The target was a bacterial thiol-disulfide isomerase and thioredoxin: MKNVKVYGPGCKRCDTTADMVKETAARLGIAVEVEKVTDAKSIAMAGVMSTPGISIDGKLVHAGGLPEGSKLEGWLSA

The starting design was a 69-residue minibinder: SRRRFERVLRRLEEKVKLFPSVRNIRLLERARAQGYKDIEESGGDEEVIRQAIAILLGLIEQIEDDANN

The predicted pose of the binder on its target:
Amino acid sequence: MKNVKVYGPGCKRCDTTADMVKETAARLGIAVEVEKVTDAKSIAMAGVMSTPGISIDGKLVHAGGLPEGSKLEGWLSA
Amino acid sequence: SRRRFERVLRRLEEKVKLFPSVRNIRLLERARAQGYKDIEESGGDEEVIRQAIAILLGLIEQIEDDANN
Repeated sequence: MKNVKVYGPGCKRCDTTADMVKETAARLGIAVEVEKVTDAKSIAMAGVMSTPGISIDGKLVHAGGLPEGSKLEGWLSA
Repeated sequence: SRRRFERVLRRLEEKVKLFPSVRNIRLLERARAQGYKDIEESGGDEEVIRQAIAILLGLIEQIEDDANN
């Protein structure tokens, strides 16, 4: 199981990103737990300077805008 | 709007002047540059501006918490 955090202050792009993670993981047969992190201090402490941000198992892999689907697959498969 | 982003940016700049660690200065530079870039690329999209402001507010809180410890 991979722990995925989606960082952002509660926005459409952040919600879309979380859905993309869930849908991609399901398609790949990968178990995930997705947490939305909306607290501004927590976002800054994670080093996220542009939202939505994505971390997987504590590693920040994406920050800024919707992720590309193919990159998201790669991060989840890694 | 962009004016709100700049007002909050000035608050962050003032906090960094009070606590001018290398880390705080670098965080300010990164947040300022990324915020302006995101706003310009979006054409002033209000959701993008709000997200940029949230980043600045998070940094202000972090600096304040560090100062109170």

The site comprised target loop residues P9 to C11 and V48 to T51, with helical residues K12, R13, A40, K41 and I43 to M45. The binder faced it with helices 2 and 3. All structures and outcomes here were computed, and none was measured. Each mutant was made from, and compared with, the best design so far, called the template.

## E47Y + G58T

The thing to know about E47Y + G58T is that it weakened the predicted interaction. On binder helix 3, E47 had touched target C11 and hydrogen-bonded to the K12 backbone, while G58 had grazed target A40, K41 and A44. The mutant could not be placed reliably, and neither change could be blamed alone.

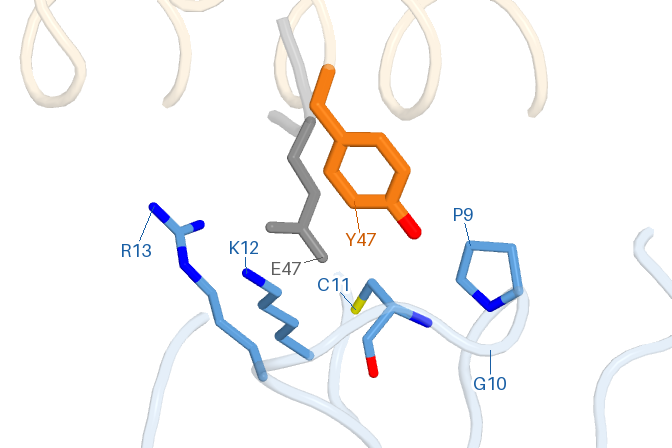
E47Y near target C11, K12 and R13, with the old side chain gray, the new one orange and target residues blue. Dashes in these pictures mark polar contacts in a single prediction; the text goes by what most predictions agree on, which may be fewer bonds.

## Q51E

With Q51E in place, the binder was predicted to outbind the template. Glutamine on helix 3 had rested against target P9 and C11 and hydrogen-bonded to R13 and T51. Glutamate, similar in shape but negative, kept these partners and formed a salt bridge with R13, the likely source of the gain. Q51E was carried forward.

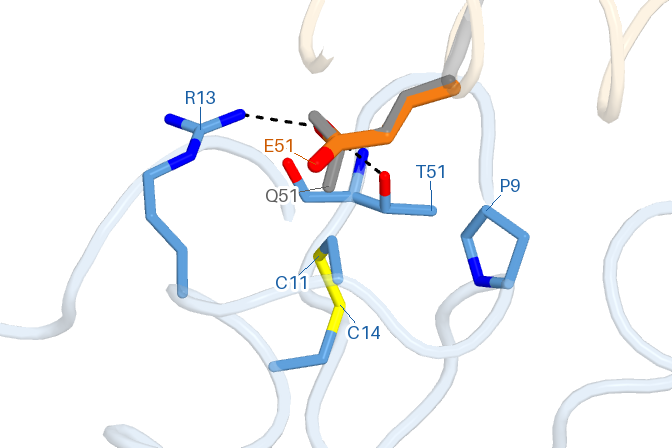
Q51E among target P9, C11, R13 and T51.

## A54V

Once A54V went in, the template was outperformed in predicted binding. Alanine on helix 3 had contacted target P9, whereas valine reached A40 too, probably filling spare space with nonpolar surface. Binder R50 and I55 also gained packing against target P9 and V48, respectively. A54V joined the template.

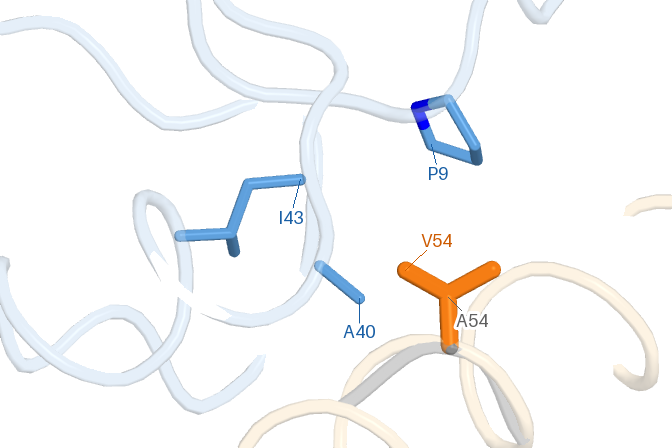
A54V beside target P9, A40 and I43.

## R50Q + I55K

Mutant R50Q + I55K behaved as a severely compromised binder in the predictions. On helix 3, R50 had touched target P9 and hydrogen-bonded to its backbone, while I55 had lain against target V48 and M49. No dependable binding arrangement emerged. A charge on that hydrophobic patch was plausibly costly, but losing the arginine may also have mattered.

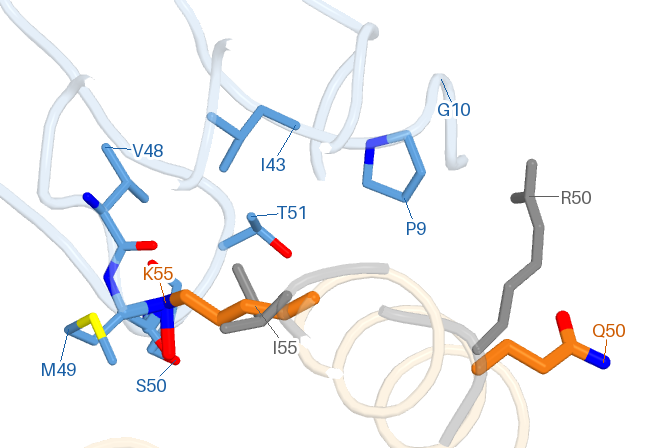
R50Q + I55K near target P9, V48 and M49.

## E51K

The main point about E51K is that it greatly weakened the modelled interaction. Lysine still touched target T51, but gave up the packing against P9 and C11 and replaced the R13 salt bridge with two neighboring positive charges, which probably repelled each other. Binder R50 also lost its hold on target P9.

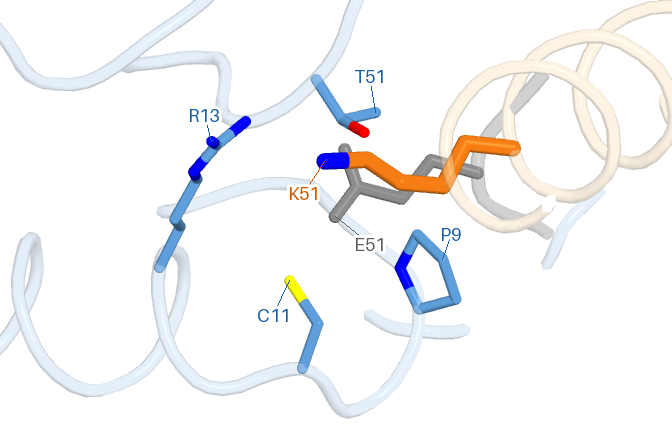
E51K with target P9, C11, R13 and T51.

## E47Y

Carrying E47Y alone, the binder was predicted to underperform the template. Tyrosine found no lasting contact to replace those of glutamate with target C11 and the K12 backbone. This change was thus unfavorable even without G58T.

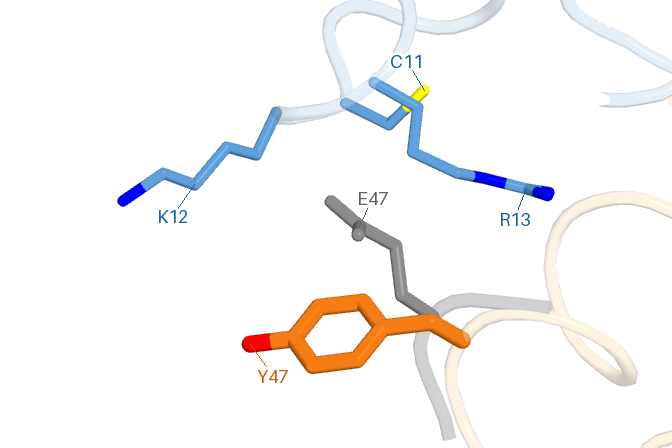
E47Y beside target C11, K12 and R13.

## G58Y

When G58Y was introduced, the template remained by far the better predicted binder. Glycine, which has no side chain, had sat just within reach of target A40, K41 and A44. The tyrosine mutant had no reliable placement, suggesting that the two helices came too close to admit a ring.

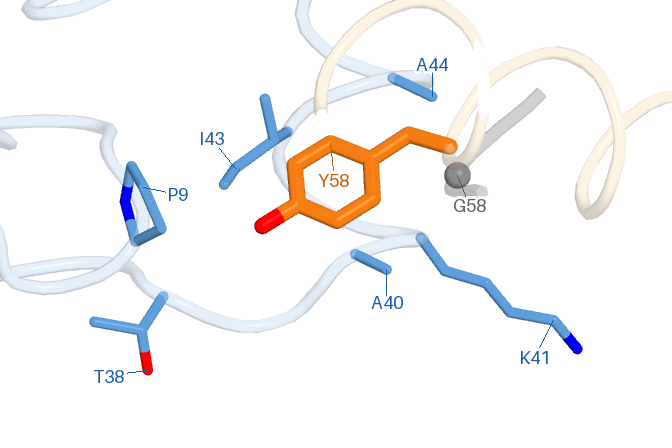
G58Y facing target A40, K41 and A44.

## Q62F

Mutant Q62F was computed to bind about as well as the template. Glutamine on helix 3 had only brushed target A44 and M45. Phenylalanine settled against M45, a reasonable hydrophobic pairing, while binder I55 lost contact with target V48. The change was not kept.

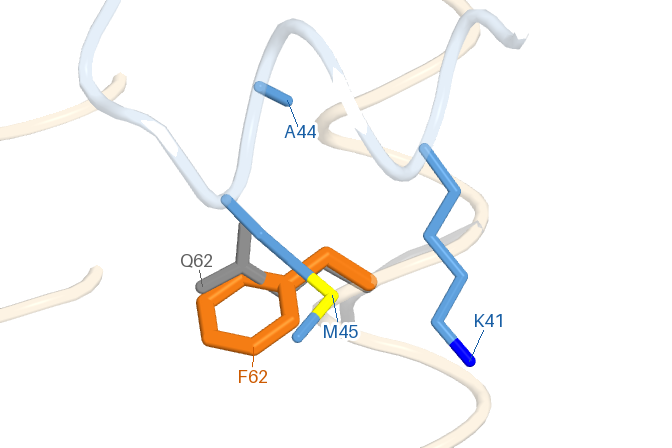
Q62F near target K41, A44 and M45.

## E51Q

What mattered about E51Q was that it weakened predicted binding. Restoring glutamine preserved contact with target P9 and the hydrogen bond to T51, but lost the R13 salt bridge and C11 packing. Negative, neutral and positive side chains thus ranked in that order here, consistent with a charge effect.

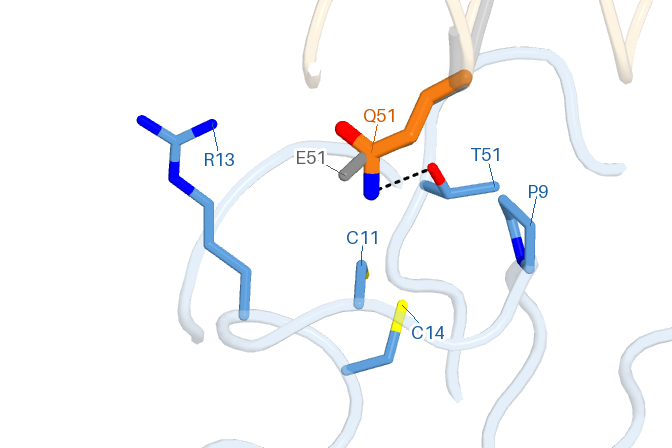
E51Q among target P9, C11, R13 and T51.

## D38R + G58I

With D38R + G58I in place, predicted binding fell far below that of the template, and no trustworthy complex emerged. D38 on helix 2 had hydrogen-bonded to target S50. Arginine may have disrupted that bond, and isoleucine may have crowded the target helix opposite binder position 58, but their effects could not be separated.

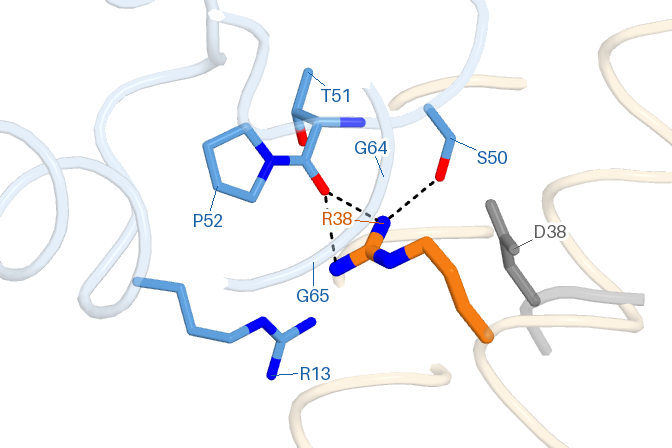
D38R near target R13, S50 and T51.

## D38A

After D38A was made, the template was still much the stronger predicted binder. Alanine could not accept the hydrogen bond from target S50 and scarcely reached it. Binder Q34 also lost contact with that serine, and binder I55 with target V48. The aspartate therefore seemed to anchor helix 2 to this loop.

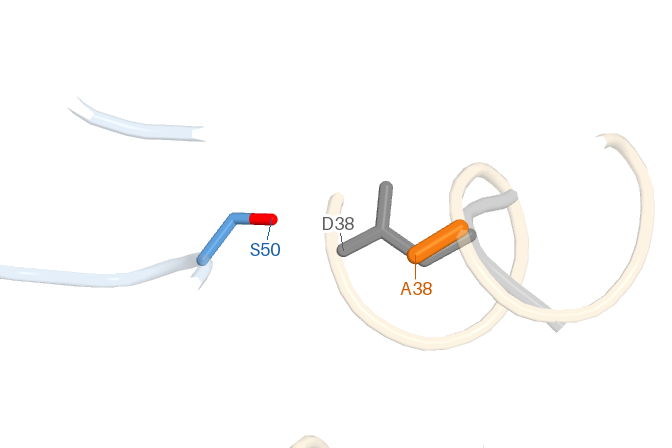
D38A opposite target S50.

## Q34R

Mutant Q34R behaved as roughly equivalent to the template in modelled binding. Like glutamine at this helix 2 position, arginine leaned on target M49 and S50, and it added a hydrogen bond to the target A63 backbone. The contacts did not explain why this brought no clear gain. Q34 stayed.

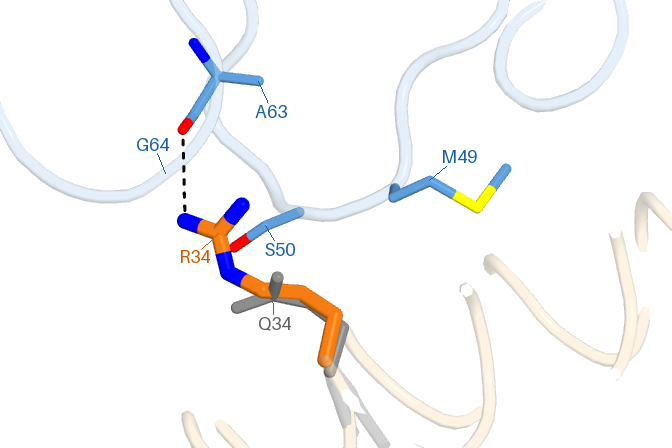
Q34R with target M49, S50 and A63.

## E47K

The thing to note about E47K is that it weakened the computed interaction. Lysine kept no steady contact with target C11 or K12, and binder R50 let go of target P9. Repulsion from target K12 and R13 was possible, but neutral tyrosine had also fared worse, making the loss of glutamate's contacts the simpler inference.

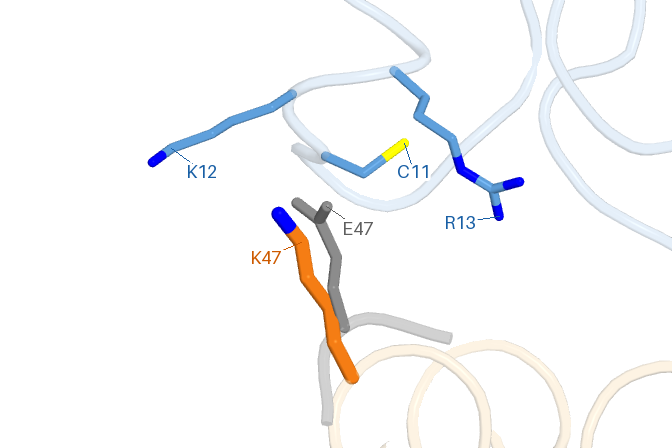
E47K beside target C11, K12 and R13.

## L57V + E61L

Given L57V + E61L, the binder was expected to outbind the template. On helix 3, V57 rested against target A40, which leucine had hardly touched. L61 lay against target K41, as glutamate had, and binder Q62 gained contact with target M45. A better nonpolar fit may have been responsible, though neither change was tested alone. Both were carried forward.

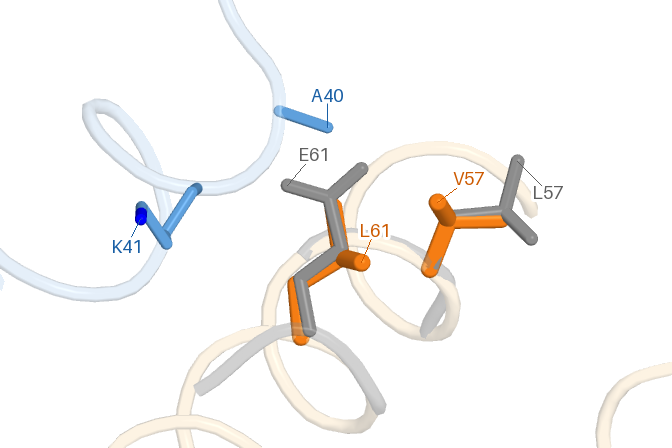
L57V + E61L facing target A40 and K41.

## G58M + L61W

Once G58M + L61W went in, the template was left far ahead in predicted binding. Both changes added bulk opposite target A40, K41 and A44, and the mutant could not be positioned with confidence. Crowding at binder position 58 would agree with G58Y, although tryptophan may have contributed.

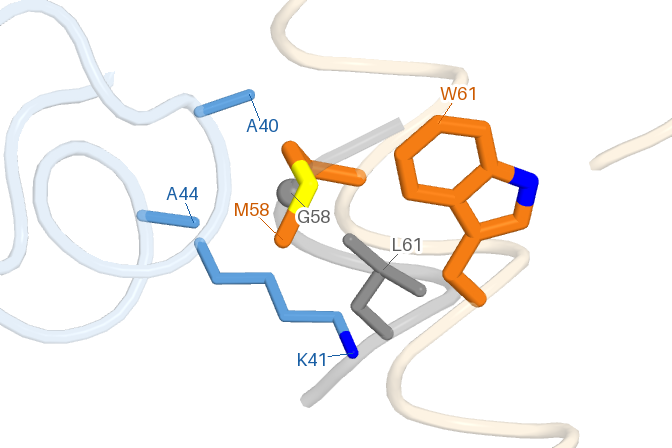
G58M + L61W near target A40, K41 and A44.

## Q62R

Mutant Q62R came out about level with the template in predicted binding. Arginine kept glutamine's contact with target M45 and added a hydrogen bond to the A44 backbone. Together with Q62F, this suggested a tolerant position. Q62 was retained.

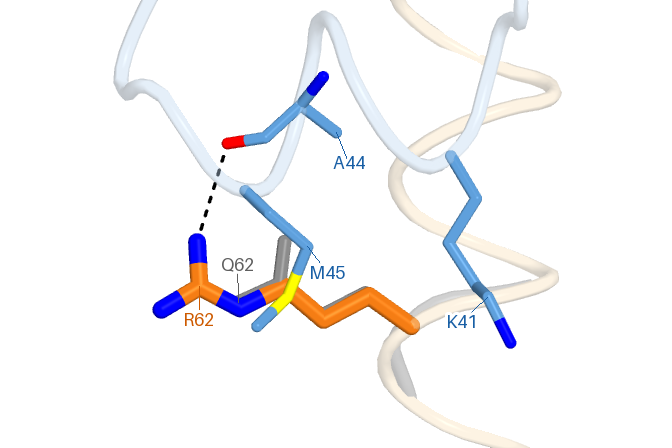
Q62R beside target K41, A44 and M45.

## What the target favored

The best design carried Q51E + A54V + L57V + E61L, had a confidently modelled interface and was predicted to bind far better than the start: SRRRFERVLRRLEEKVKLFPSVRNIRLLERARAQGYKDIEESGGDEEVIREAIVILVGLILQIEDDANN

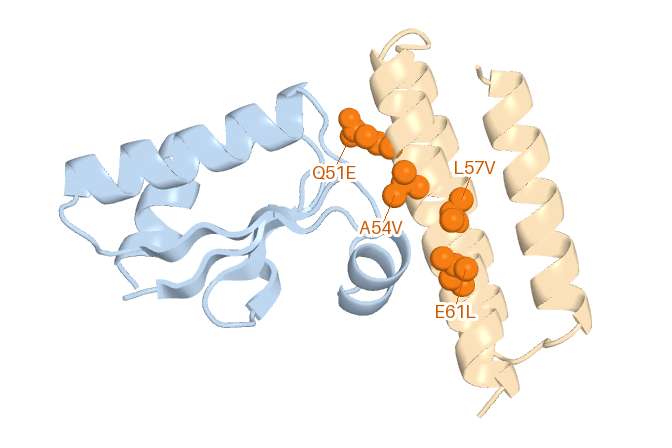
The final complex, with the target pale blue, the binder pale orange and side chains differing from the start as orange spheres.

The predictions favored three acidic binder residues, each with its own role. D38 hydrogen-bonded to target S50, E47 to the target K12 backbone, and E51 formed a salt bridge with target R13. Every replacement tried for these acids fared worse.

They also favored moderately sized nonpolar side chains along helix 3: V54 against target P9 and A40, I55 against target V48 and M49, and the V57 and L61 pair against target A40 and K41. Of these, only V54 was tested alone. Binder R30, L59 and D65 made further contacts but were never varied, while positions 34 and 62 tolerated the changes tried without clear benefit.

The predictions argued against a positive charge facing target R13, against bulk in place of binder G58 and, less certainly, against a charge at binder position 55. Overall, they favored acids at the polar contacts, a snug nonpolar face and glycine where the two helices seemed to pass closest.